The antibody Fv covered a largely helical face of the UPF0251 protein ENK33_07675 from a Desulfobacterales bacterium, where acidic and basic side chains surrounded a tyrosine and a methionine. All structures and binding outcomes here were computed, and none was measured.

Target sequence: MPRPKKQRHCECRMSGKAFKPTGVPMGRLNQIPMGRDELETLRLCDLEALTQEEAGYRMKISRGTVQRLLKSARAKSAKALSQGAAIIFTDP

Starting Fv: VH: QVQLQQSGGGSVKPGGSLKLSCSASGFTVSNYLMSWVRQTPEKRLEWVASMTRIENLVYPDTVKGRFTISRDTVKNIVYLQMSSLRSEDTAMYYCVRDNLKMDYWGQGTTVTVSS VL: DVLLTQTPLSLPVSLGEQASISCRSSQSLPPELAKSLLEWYLQKPGQSPKLLIYKASKRYSGVPDRFSGSGSGTDFTLKISRVEAEDLGIYYCFQRGRDSDTFGGGTKLEIK

Folding the sequences together gives this model.
Amino acid sequence: MPRPKKQRHCECRMSGKAFKPTGVPMGRLNQIPMGRDELETLRLCDLEALTQEEAGYRMKISRGTVQRLLKSARAKSAKALSQGAAIIFTDP
Amino acid sequence: QVQLQQSGGGSVKPGGSLKLSCSASGFTVSNYLMSWVRQTPEKRLEWVASMTRIENLVYPDTVKGRFTISRDTVKNIVYLQMSSLRSEDTAMYYCVRDNLKMDYWGQGTTVTVSS
Amino acid sequence: DVLLTQTPLSLPVSLGEQASISCRSSQSLPPELAKSLLEWYLQKPGQSPKLLIYKASKRYSGVPDRFSGSGSGTDFTLKISRVEAEDLGIYYCFQRGRDSDTFGGGTKLEIK
């Protein structure tokens, strides 16, 4: 185990949630980490239909940062859906 | 259902410190933008701190460096640590939940800074 | 930074009359962005502020339809078509900014 009785750890901060294909155990899936900031840009822009500029005001980050995060989040989502990978939610 | 119960106010001399608490029920504080808004004796409202859903901390210049917003996600509490307090910080302090709009406000906690 | 100027500061009205409150923003933003960031709040005597309008014109749940918001760009208006006693209090506009958020100075709606 790469975790000896000592600890490192999982610096990925599990939110306690993941999305994955049914019927395939997690250990057999490619696992794609999605940050809280990436997920937030999806929520604001794609679920709530805000522009990237409006999302930036709500997240208190630049529109350019929203654009970069949203591009990454969309790519991760598409990869998980098209290739049957799991999405693992992490903290920023 | 959604409630924000505030505590921790009081009177303090200039230069002093106070920590305000905002206990949330009916929702998880880490899932929302959380803010502190104060109301001066002249009834002006002033935004003084926010923690975004991605944990960006933002403050106006009037309190930056003196006020710190924080949270305890296990206890579901938002805090405002205030230090180097001045007489102009005298106000009613509100804890506010923000879900694209500031839809729930706490009952308010009075802070008085005077000699 | 951003300044929201509300007029009038005090608005005496008779019950049943229309009231109109203006909010002018110093932010120079595209009209739809400015609108999306603009909100109105009412503080009744002895209470915390409560949300009335968001995105400049959308009524929050439970807000009577006699309240309406309008405007874009730098000039925004809140109207109350028929003032009722429960409408009395102080009205604030609010606009989100890039680095900070700002309230207007308030308009006290009171009986003549």

Binder residues carry the prefix H: (heavy) or L: (light) and are numbered sequentially along each chain, while unprefixed residues belong to the target. Each mutant was built from and compared with the current lead, initially the starting Fv.

## Mutant 1: H:L33K

H:Leu33 in CDR-H1, which only grazed Arg58, became lysine. Predicted affinity stayed about level, and the change was not kept. The lysine lay near the like-charged Lys60, and H:Thr52 lost its packing against Met59 and Lys60, apparently at little cost.

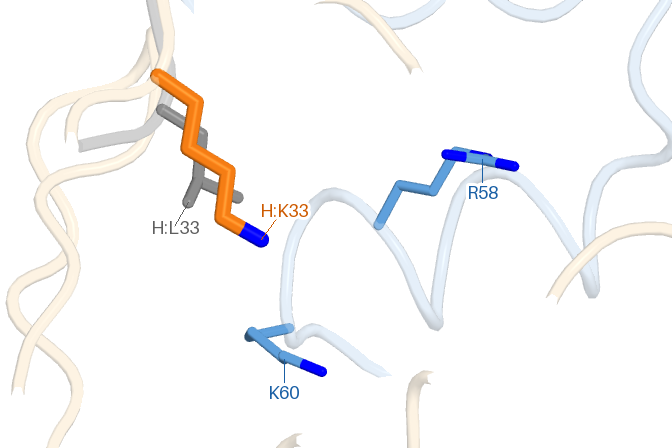
H:L33K near Arg58 and Lys60, with the old side chain gray, the new one orange and target residues blue. Here and below, any dashes link polar atoms that lie close in one sampled model; the discussion ignores those that don't recur across predictions.

## Mutant 2: H:S30Y

Tyrosine replaced H:Ser30, a CDR-H1 residue without a steady target contact. The predicted effect was positive, making this the current lead. The tyrosine packed against and hydrogen-bonded to Arg36 and Asp91, while its backbone also bonded to Arg36. Its longer reach probably recruited surface that serine had left unused.

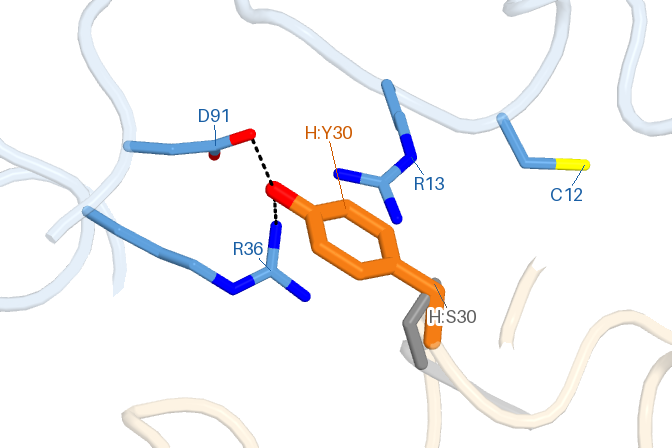
H:S30Y with Arg13, Arg36 and Asp91, the old binder overlaid on the new pose.

## Mutant 3: H:L100R

H:Leu100 in CDR-H3 rested against Glu48 and made a backbone hydrogen bond to Arg58. With arginine there, predicted affinity decreased, so leucine stayed. A salt bridge to Glu48 formed, but both this residue and L:Ser36 lost their backbone bonds to Arg58. In this background, those losses may have outweighed the new charge pair.

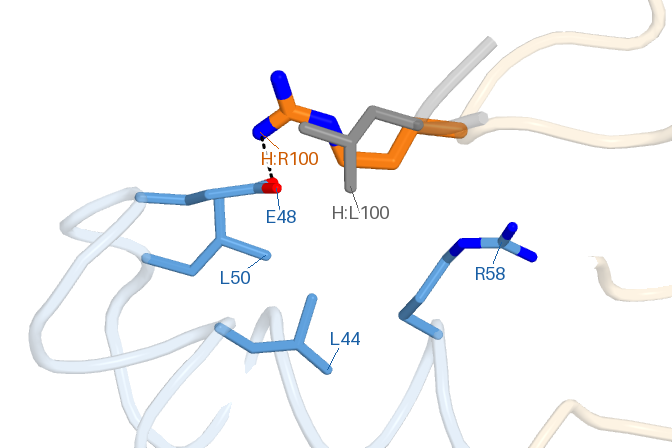
H:L100R beside Glu48, Leu50 and Arg58.

## Mutant 4: L:D99N

This change neutralized L:Asp99 in CDR-L3, which had no consistent partner on the target. The predicted effect was neutral, and the current lead stood. Asparagine found no partner either, suggesting that this charge mattered little.

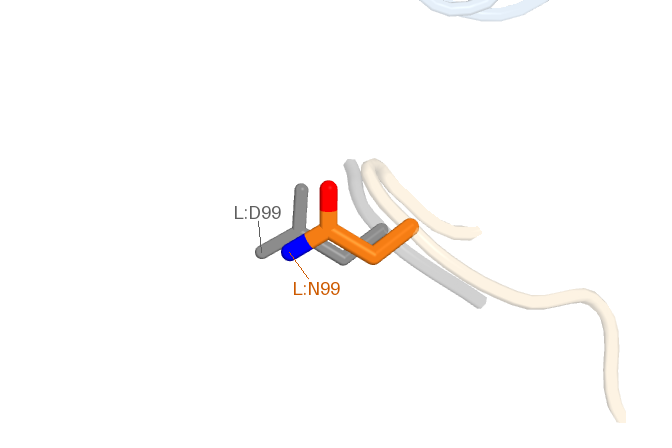
L:D99N, with no target residue close enough to draw.

## Mutant 5: H:Y30S, L:R96F, L:G97L

H:Tyr30, which engaged Arg36 and Asp91, reverted to serine. In CDR-L3, phenylalanine replaced L:Arg96, which lay against Arg58, and leucine replaced L:Gly97, whose backbone bonded to Lys60. The combination was expected to reduce affinity and was discarded.

L:Phe96 packed against Tyr57, Arg58 and Lys60, and L:Leu97 retained the backbone bond, but H:Ser30 made no lasting contact. Losing the tyrosine plausibly contributed, given mutant 2, though the light-chain effects could not be separated.

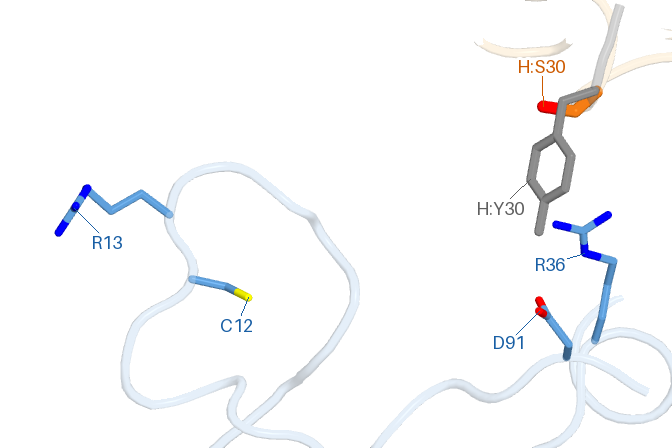
H:Y30S near Arg36 and Asp91.

## Mutant 6: H:T52E

H:Thr52, packed against Lys60 from CDR-H2, became glutamate. The predicted effect was negative, and threonine was retained. Glutamate leaned on Met59 without pairing with Lys60, and H:Tyr30 lost its hold on Asp91. Although H:Glu55 gained a salt bridge to Arg36, the longer side chain may have unsettled its surroundings.

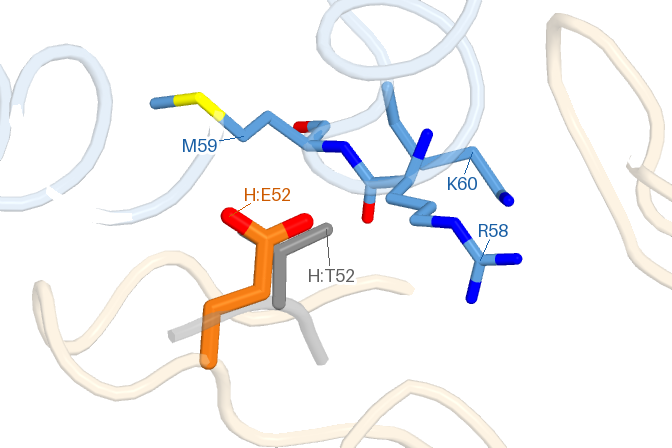
H:T52E beside Arg58, Met59 and Lys60.

## Mutant 7: L:R96V

Valine replaced L:Arg96, whose positive charge pressed against that of Arg58. Predicted affinity increased, and the mutant became the current lead. Valine packed against Tyr57, L:Glu39 formed a salt bridge with Arg58, and H:Leu100 reached Leu50. Relieving the repulsion probably let Arg58 settle into the interface.

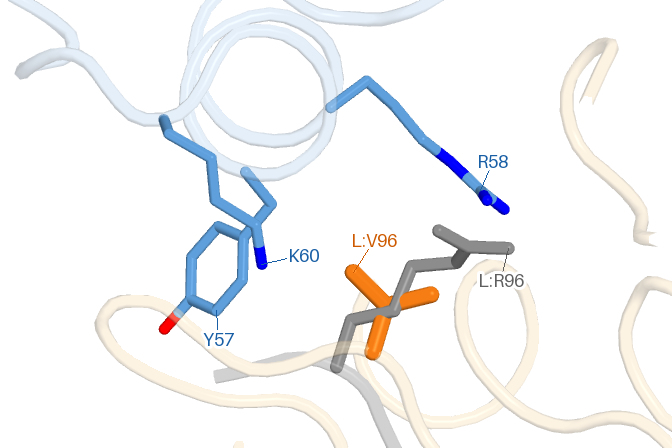
L:R96V with Tyr57, Arg58 and Lys60.

## Mutant 8: H:L33M, H:L100R, L:S36K

H:Leu33 brushed Arg58, while H:Leu100 touched Leu44, Glu48, Leu50 and Arg58. L:Ser36 in CDR-L1 hydrogen-bonded to Glu54 and, through its backbone, to Arg58. Changing them to methionine, arginine and lysine, respectively, was expected to enhance affinity, and all were carried forward.

H:Arg100 formed a salt bridge with Glu48 and L:Lys36 with Glu54, although L:Glu39 lost its bridge to Arg58. H:Met33 remained peripheral. Unlike in mutant 3, the backbone bond from light position 36 survived. The different context may explain why H:L100R was now accommodated, but no single change could be credited.

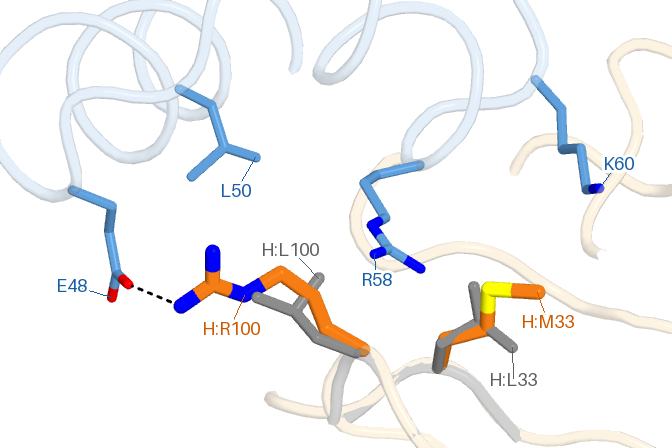
H:L100R and H:L33M with Glu48, Leu50, Arg58 and Lys60, the old binder overlaid on the new pose.

## Mutant 9: L:D99N

L:Asp99, still without a regular contact, was again changed to asparagine. Predicted affinity hardly moved, and aspartate stayed. Asparagine again made no stable contact, consistent with a position outside the working interface.

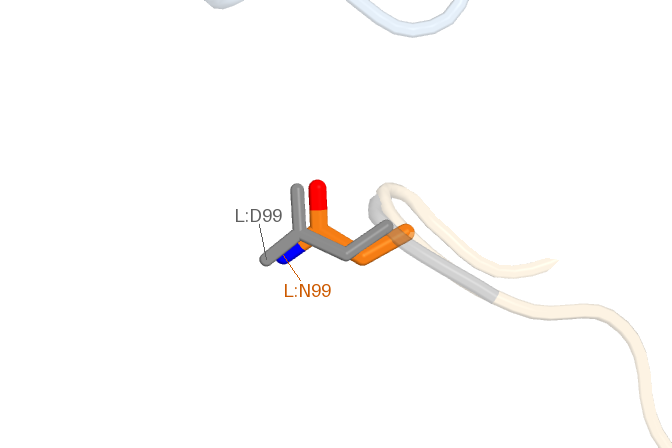
L:D99N, with no target residue within drawing range.

## Mutant 10: H:T52R

Arginine took the place of H:Thr52 against Lys60. Predicted affinity decreased sharply, and the change was dropped. Arginine reached Glu40, Met59 and the backbone of Arg58, but the pose shifted and CDR-H1 lost contacts with Glu11, Arg13 and Asp91. Since glutamate had also fared poorly, size seemed a likelier problem than the sign of the charge.

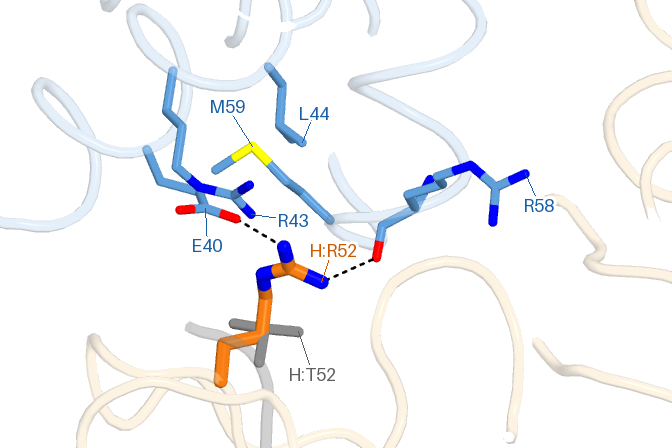
H:T52R with Glu40, Arg58 and Met59, the old binder overlaid on the new pose.

## Mutant 11: L:L33K

L:Leu33 in CDR-L1, which lay against Glu54 and Tyr57, became lysine. The predicted effect was strongly negative, so leucine remained. Lysine formed a salt bridge with Glu53 but gave up both original contacts. An exposed charge pair was probably a poor exchange for hydrophobic packing on the tyrosine ring.

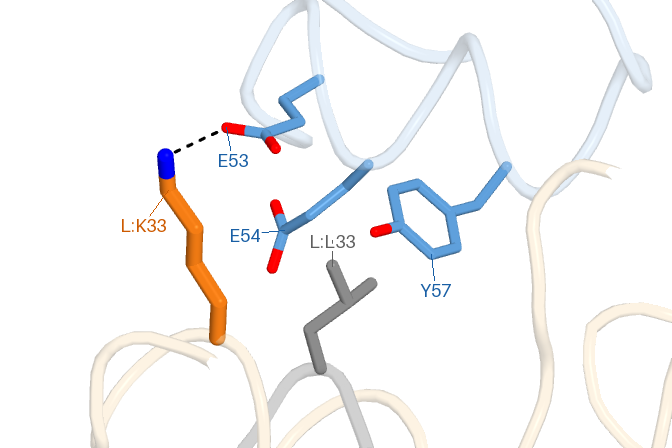
L:L33K beside Glu53, Glu54 and Tyr57.

## Mutant 12: L:D101G

L:Asp101 in CDR-L3 formed a salt bridge with Lys60. Replacing it with glycine was expected to reduce affinity greatly, and the current lead held. Glycine made no lasting contact. The missing bridge was the likely cause, though added loop flexibility may have contributed.

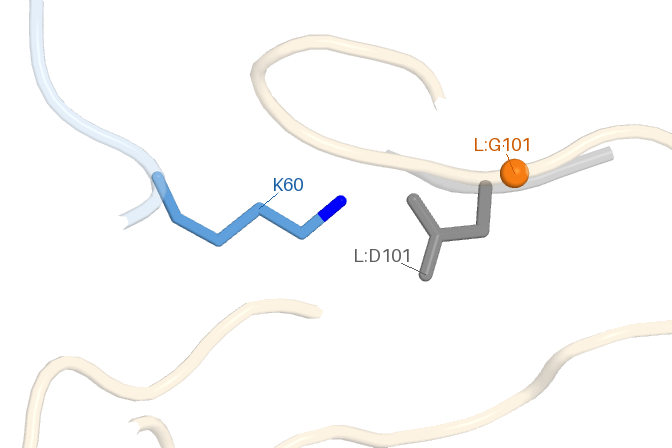
L:D101G near Lys60.

## Mutant 13: H:I54F, H:R100L, L:V96I

Phenylalanine replaced H:Ile54 in CDR-H2, which touched Arg36, Asp37, Glu40 and Met59. H:Arg100, paired with Glu48, returned to leucine, and L:Val96, against Tyr57, became isoleucine. Predicted affinity decreased, and none was kept.

H:Phe54 retained the same neighbors and L:Ile96 added Arg58. H:Leu100 regained its backbone bond to Arg58 but could not form the salt bridge. These contacts did not single out a cause.

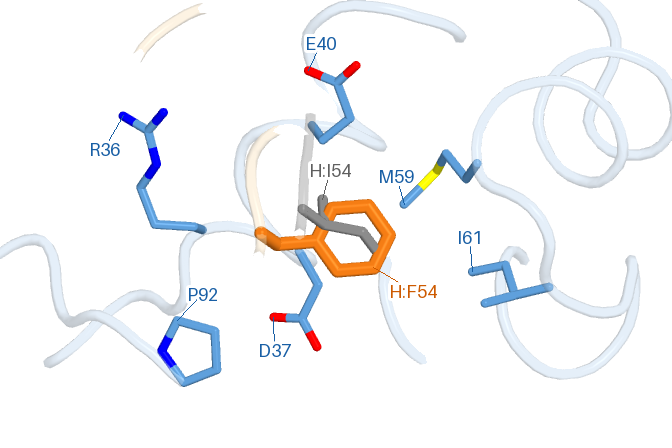
H:I54F among Arg36, Asp37, Glu40 and Met59.

## Mutant 14: H:G26Y

H:Gly26 in CDR-H1, in marginal contact with His9, became tyrosine. Predicted affinity was essentially unchanged, and the mutant was set aside. The ring found no steady partner, so its extra surface apparently went unused.

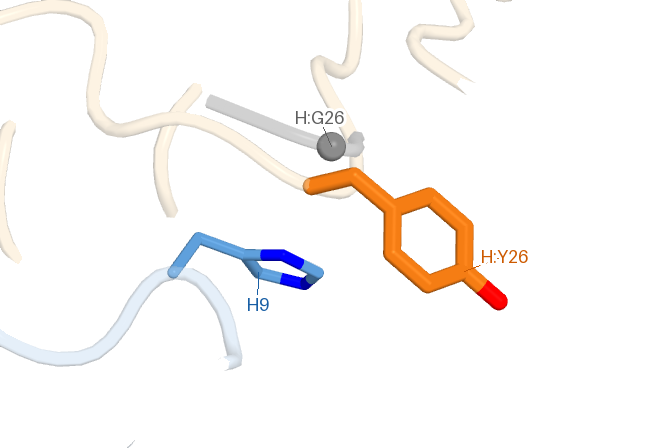
H:G26Y near His9.

## Mutant 15: H:T52F, L:R98Y

H:Thr52, against Lys60, became phenylalanine. Tyrosine replaced L:Arg98 in CDR-L3, which paired with Glu53, packed against Tyr57 and bonded to the backbone of Ile61. The predicted effect was severely negative, and both were rejected. The complex could not be modelled reliably, leaving no contacts to interpret. Crowding at heavy position 52 and loss of the arginine were both plausible causes.

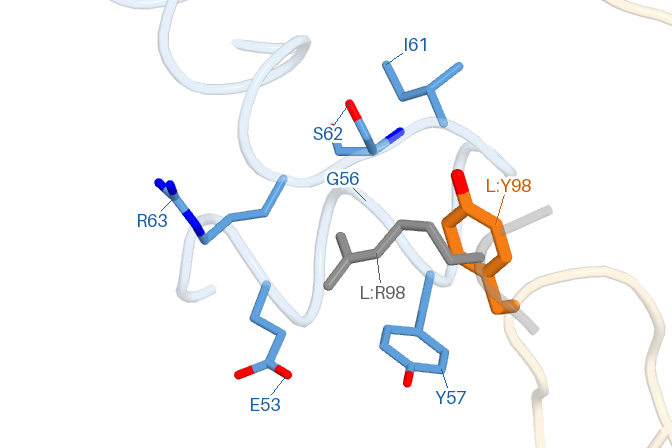
L:R98Y with Glu53, Tyr57 and Ile61.

## Mutant 16: H:M33D, H:N56Y

H:Met33, which skimmed Arg58 and Lys60, became aspartate. H:Asn56 in CDR-H2, hydrogen-bonded to the backbones of Met59 and Lys60, became tyrosine. Predicted affinity increased, giving a new current lead.

H:Asp33 formed a salt bridge with Arg43, and H:Tyr56 packed against Asp37, Glu40 and Met59 while keeping the Met59 bond. The pose shifted, bringing H:Thr52 into a hydrogen bond with Glu40 and framework H:Trp47 against Lys60, while H:Tyr30 lost its Arg13 contact and its bonds to Arg36. Better charge matching and broader packing may both have helped.

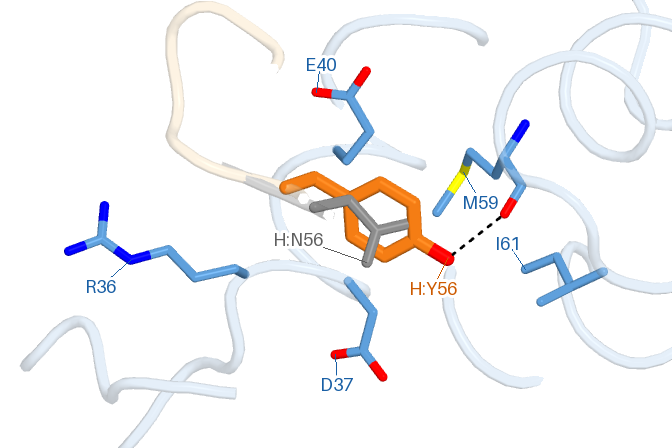
H:N56Y with Asp37, Glu40 and Met59, the old binder overlaid on the new pose.

## Mutant 17: L:L37P

Proline replaced L:Leu37, a CDR-L1 residue resting on Tyr57. The change was expected to reduce affinity and was not adopted. Proline no longer held the target, again suggesting that packing around Tyr57 mattered, though it may also have strained the loop.

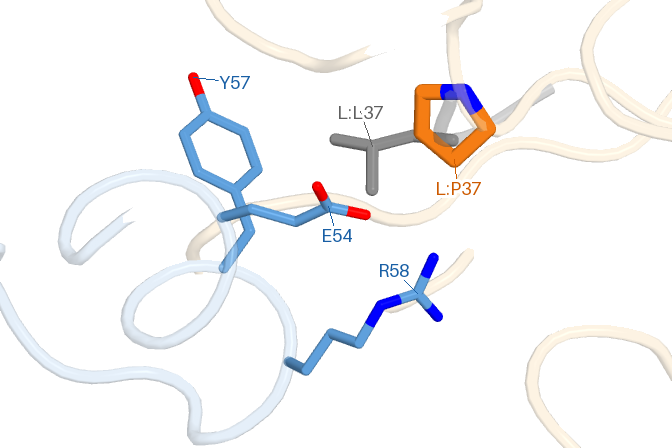
L:L37P beside Glu54, Tyr57 and Arg58.

## Mutant 18: H:R53W, H:Y56S, L:D99Y

H:Arg53 in CDR-H2 lay against the like-charged Arg43, H:Tyr56 covered Asp37, Glu40 and Met59, and L:Asp99 just reached Lys60. They became tryptophan, serine and tyrosine, respectively. Predicted affinity fell steeply, and the current lead was retained.

H:Trp53 packed against Glu40 and L:Tyr99 stayed marginal, but H:Ser56 had no steady contact. H:Ile54 also lost its backbone bond to Arg36, and H:Val58 its packing on Met59. Removing H:Tyr56 was a likely contributor, although it was not tested alone.

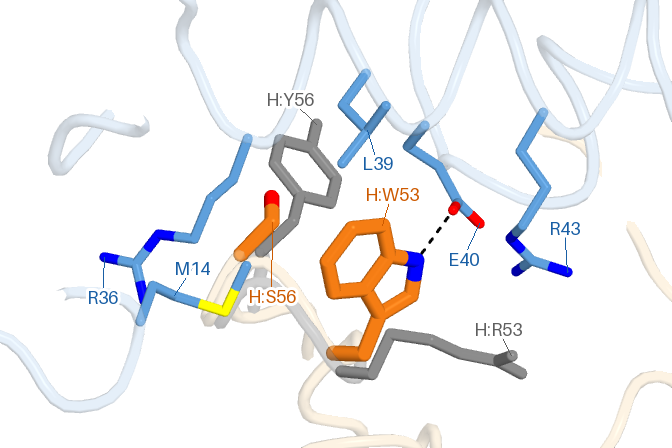
H:R53W and H:Y56S with Arg36, Glu40 and Arg43, the old binder overlaid on the new pose.

## What the predictions favored

Mutant 16 was the best design overall, with a confidently modelled interface and predicted affinity far above the start. It carried H:S30Y, H:L33D, H:N56Y, H:L100R, L:S36K and L:R96V.

Final Fv: VH: QVQLQQSGGGSVKPGGSLKLSCSASGFTVYNYDMSWVRQTPEKRLEWVASMTRIEYLVYPDTVKGRFTISRDTVKNIVYLQMSSLRSEDTAMYYCVRDNRKMDYWGQGTTVTVSS VL: DVLLTQTPLSLPVSLGEQASISCRSSQSLPPELAKKLLEWYLQKPGQSPKLLIYKASKRYSGVPDRFSGSGSGTDFTLKISRVEAEDLGIYYCFQVGRDSDTFGGGTKLEIK

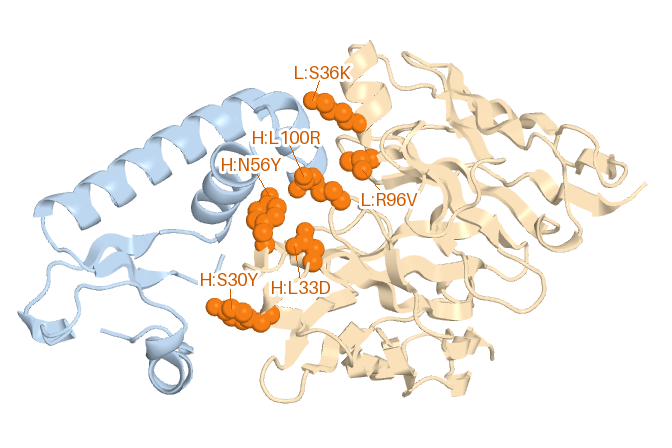
The final complex, with the target pale blue, the binder pale orange and side chains that differ from the start as orange spheres.

The predictions favored hydrophobic side chains around Tyr57, supplied by L:Leu29, L:Leu33, L:Leu37 and L:Val96, and an acidic partner for Lys60, supplied by L:Asp101. The best design also matched Arg43 with H:Asp33, Glu48 with H:Arg100 and Glu53 with L:Arg98, and placed L:Lys36 against Glu54, although these pairings were not individually shown to help. The surface around Glu40 and Met59 suited a small H:Thr52 alongside the nonpolar H:Ile54 and aromatic H:Tyr56. H:Tyr30 helped in the earlier pose but was not among the final interface contacts.

The changes to avoid were longer or bulkier side chains at heavy position 52, a positive charge at light position 96 beside Arg58, removal of the Lys60 salt bridge, and any loss of leucine packing on Tyr57, even in exchange for a new charge pair.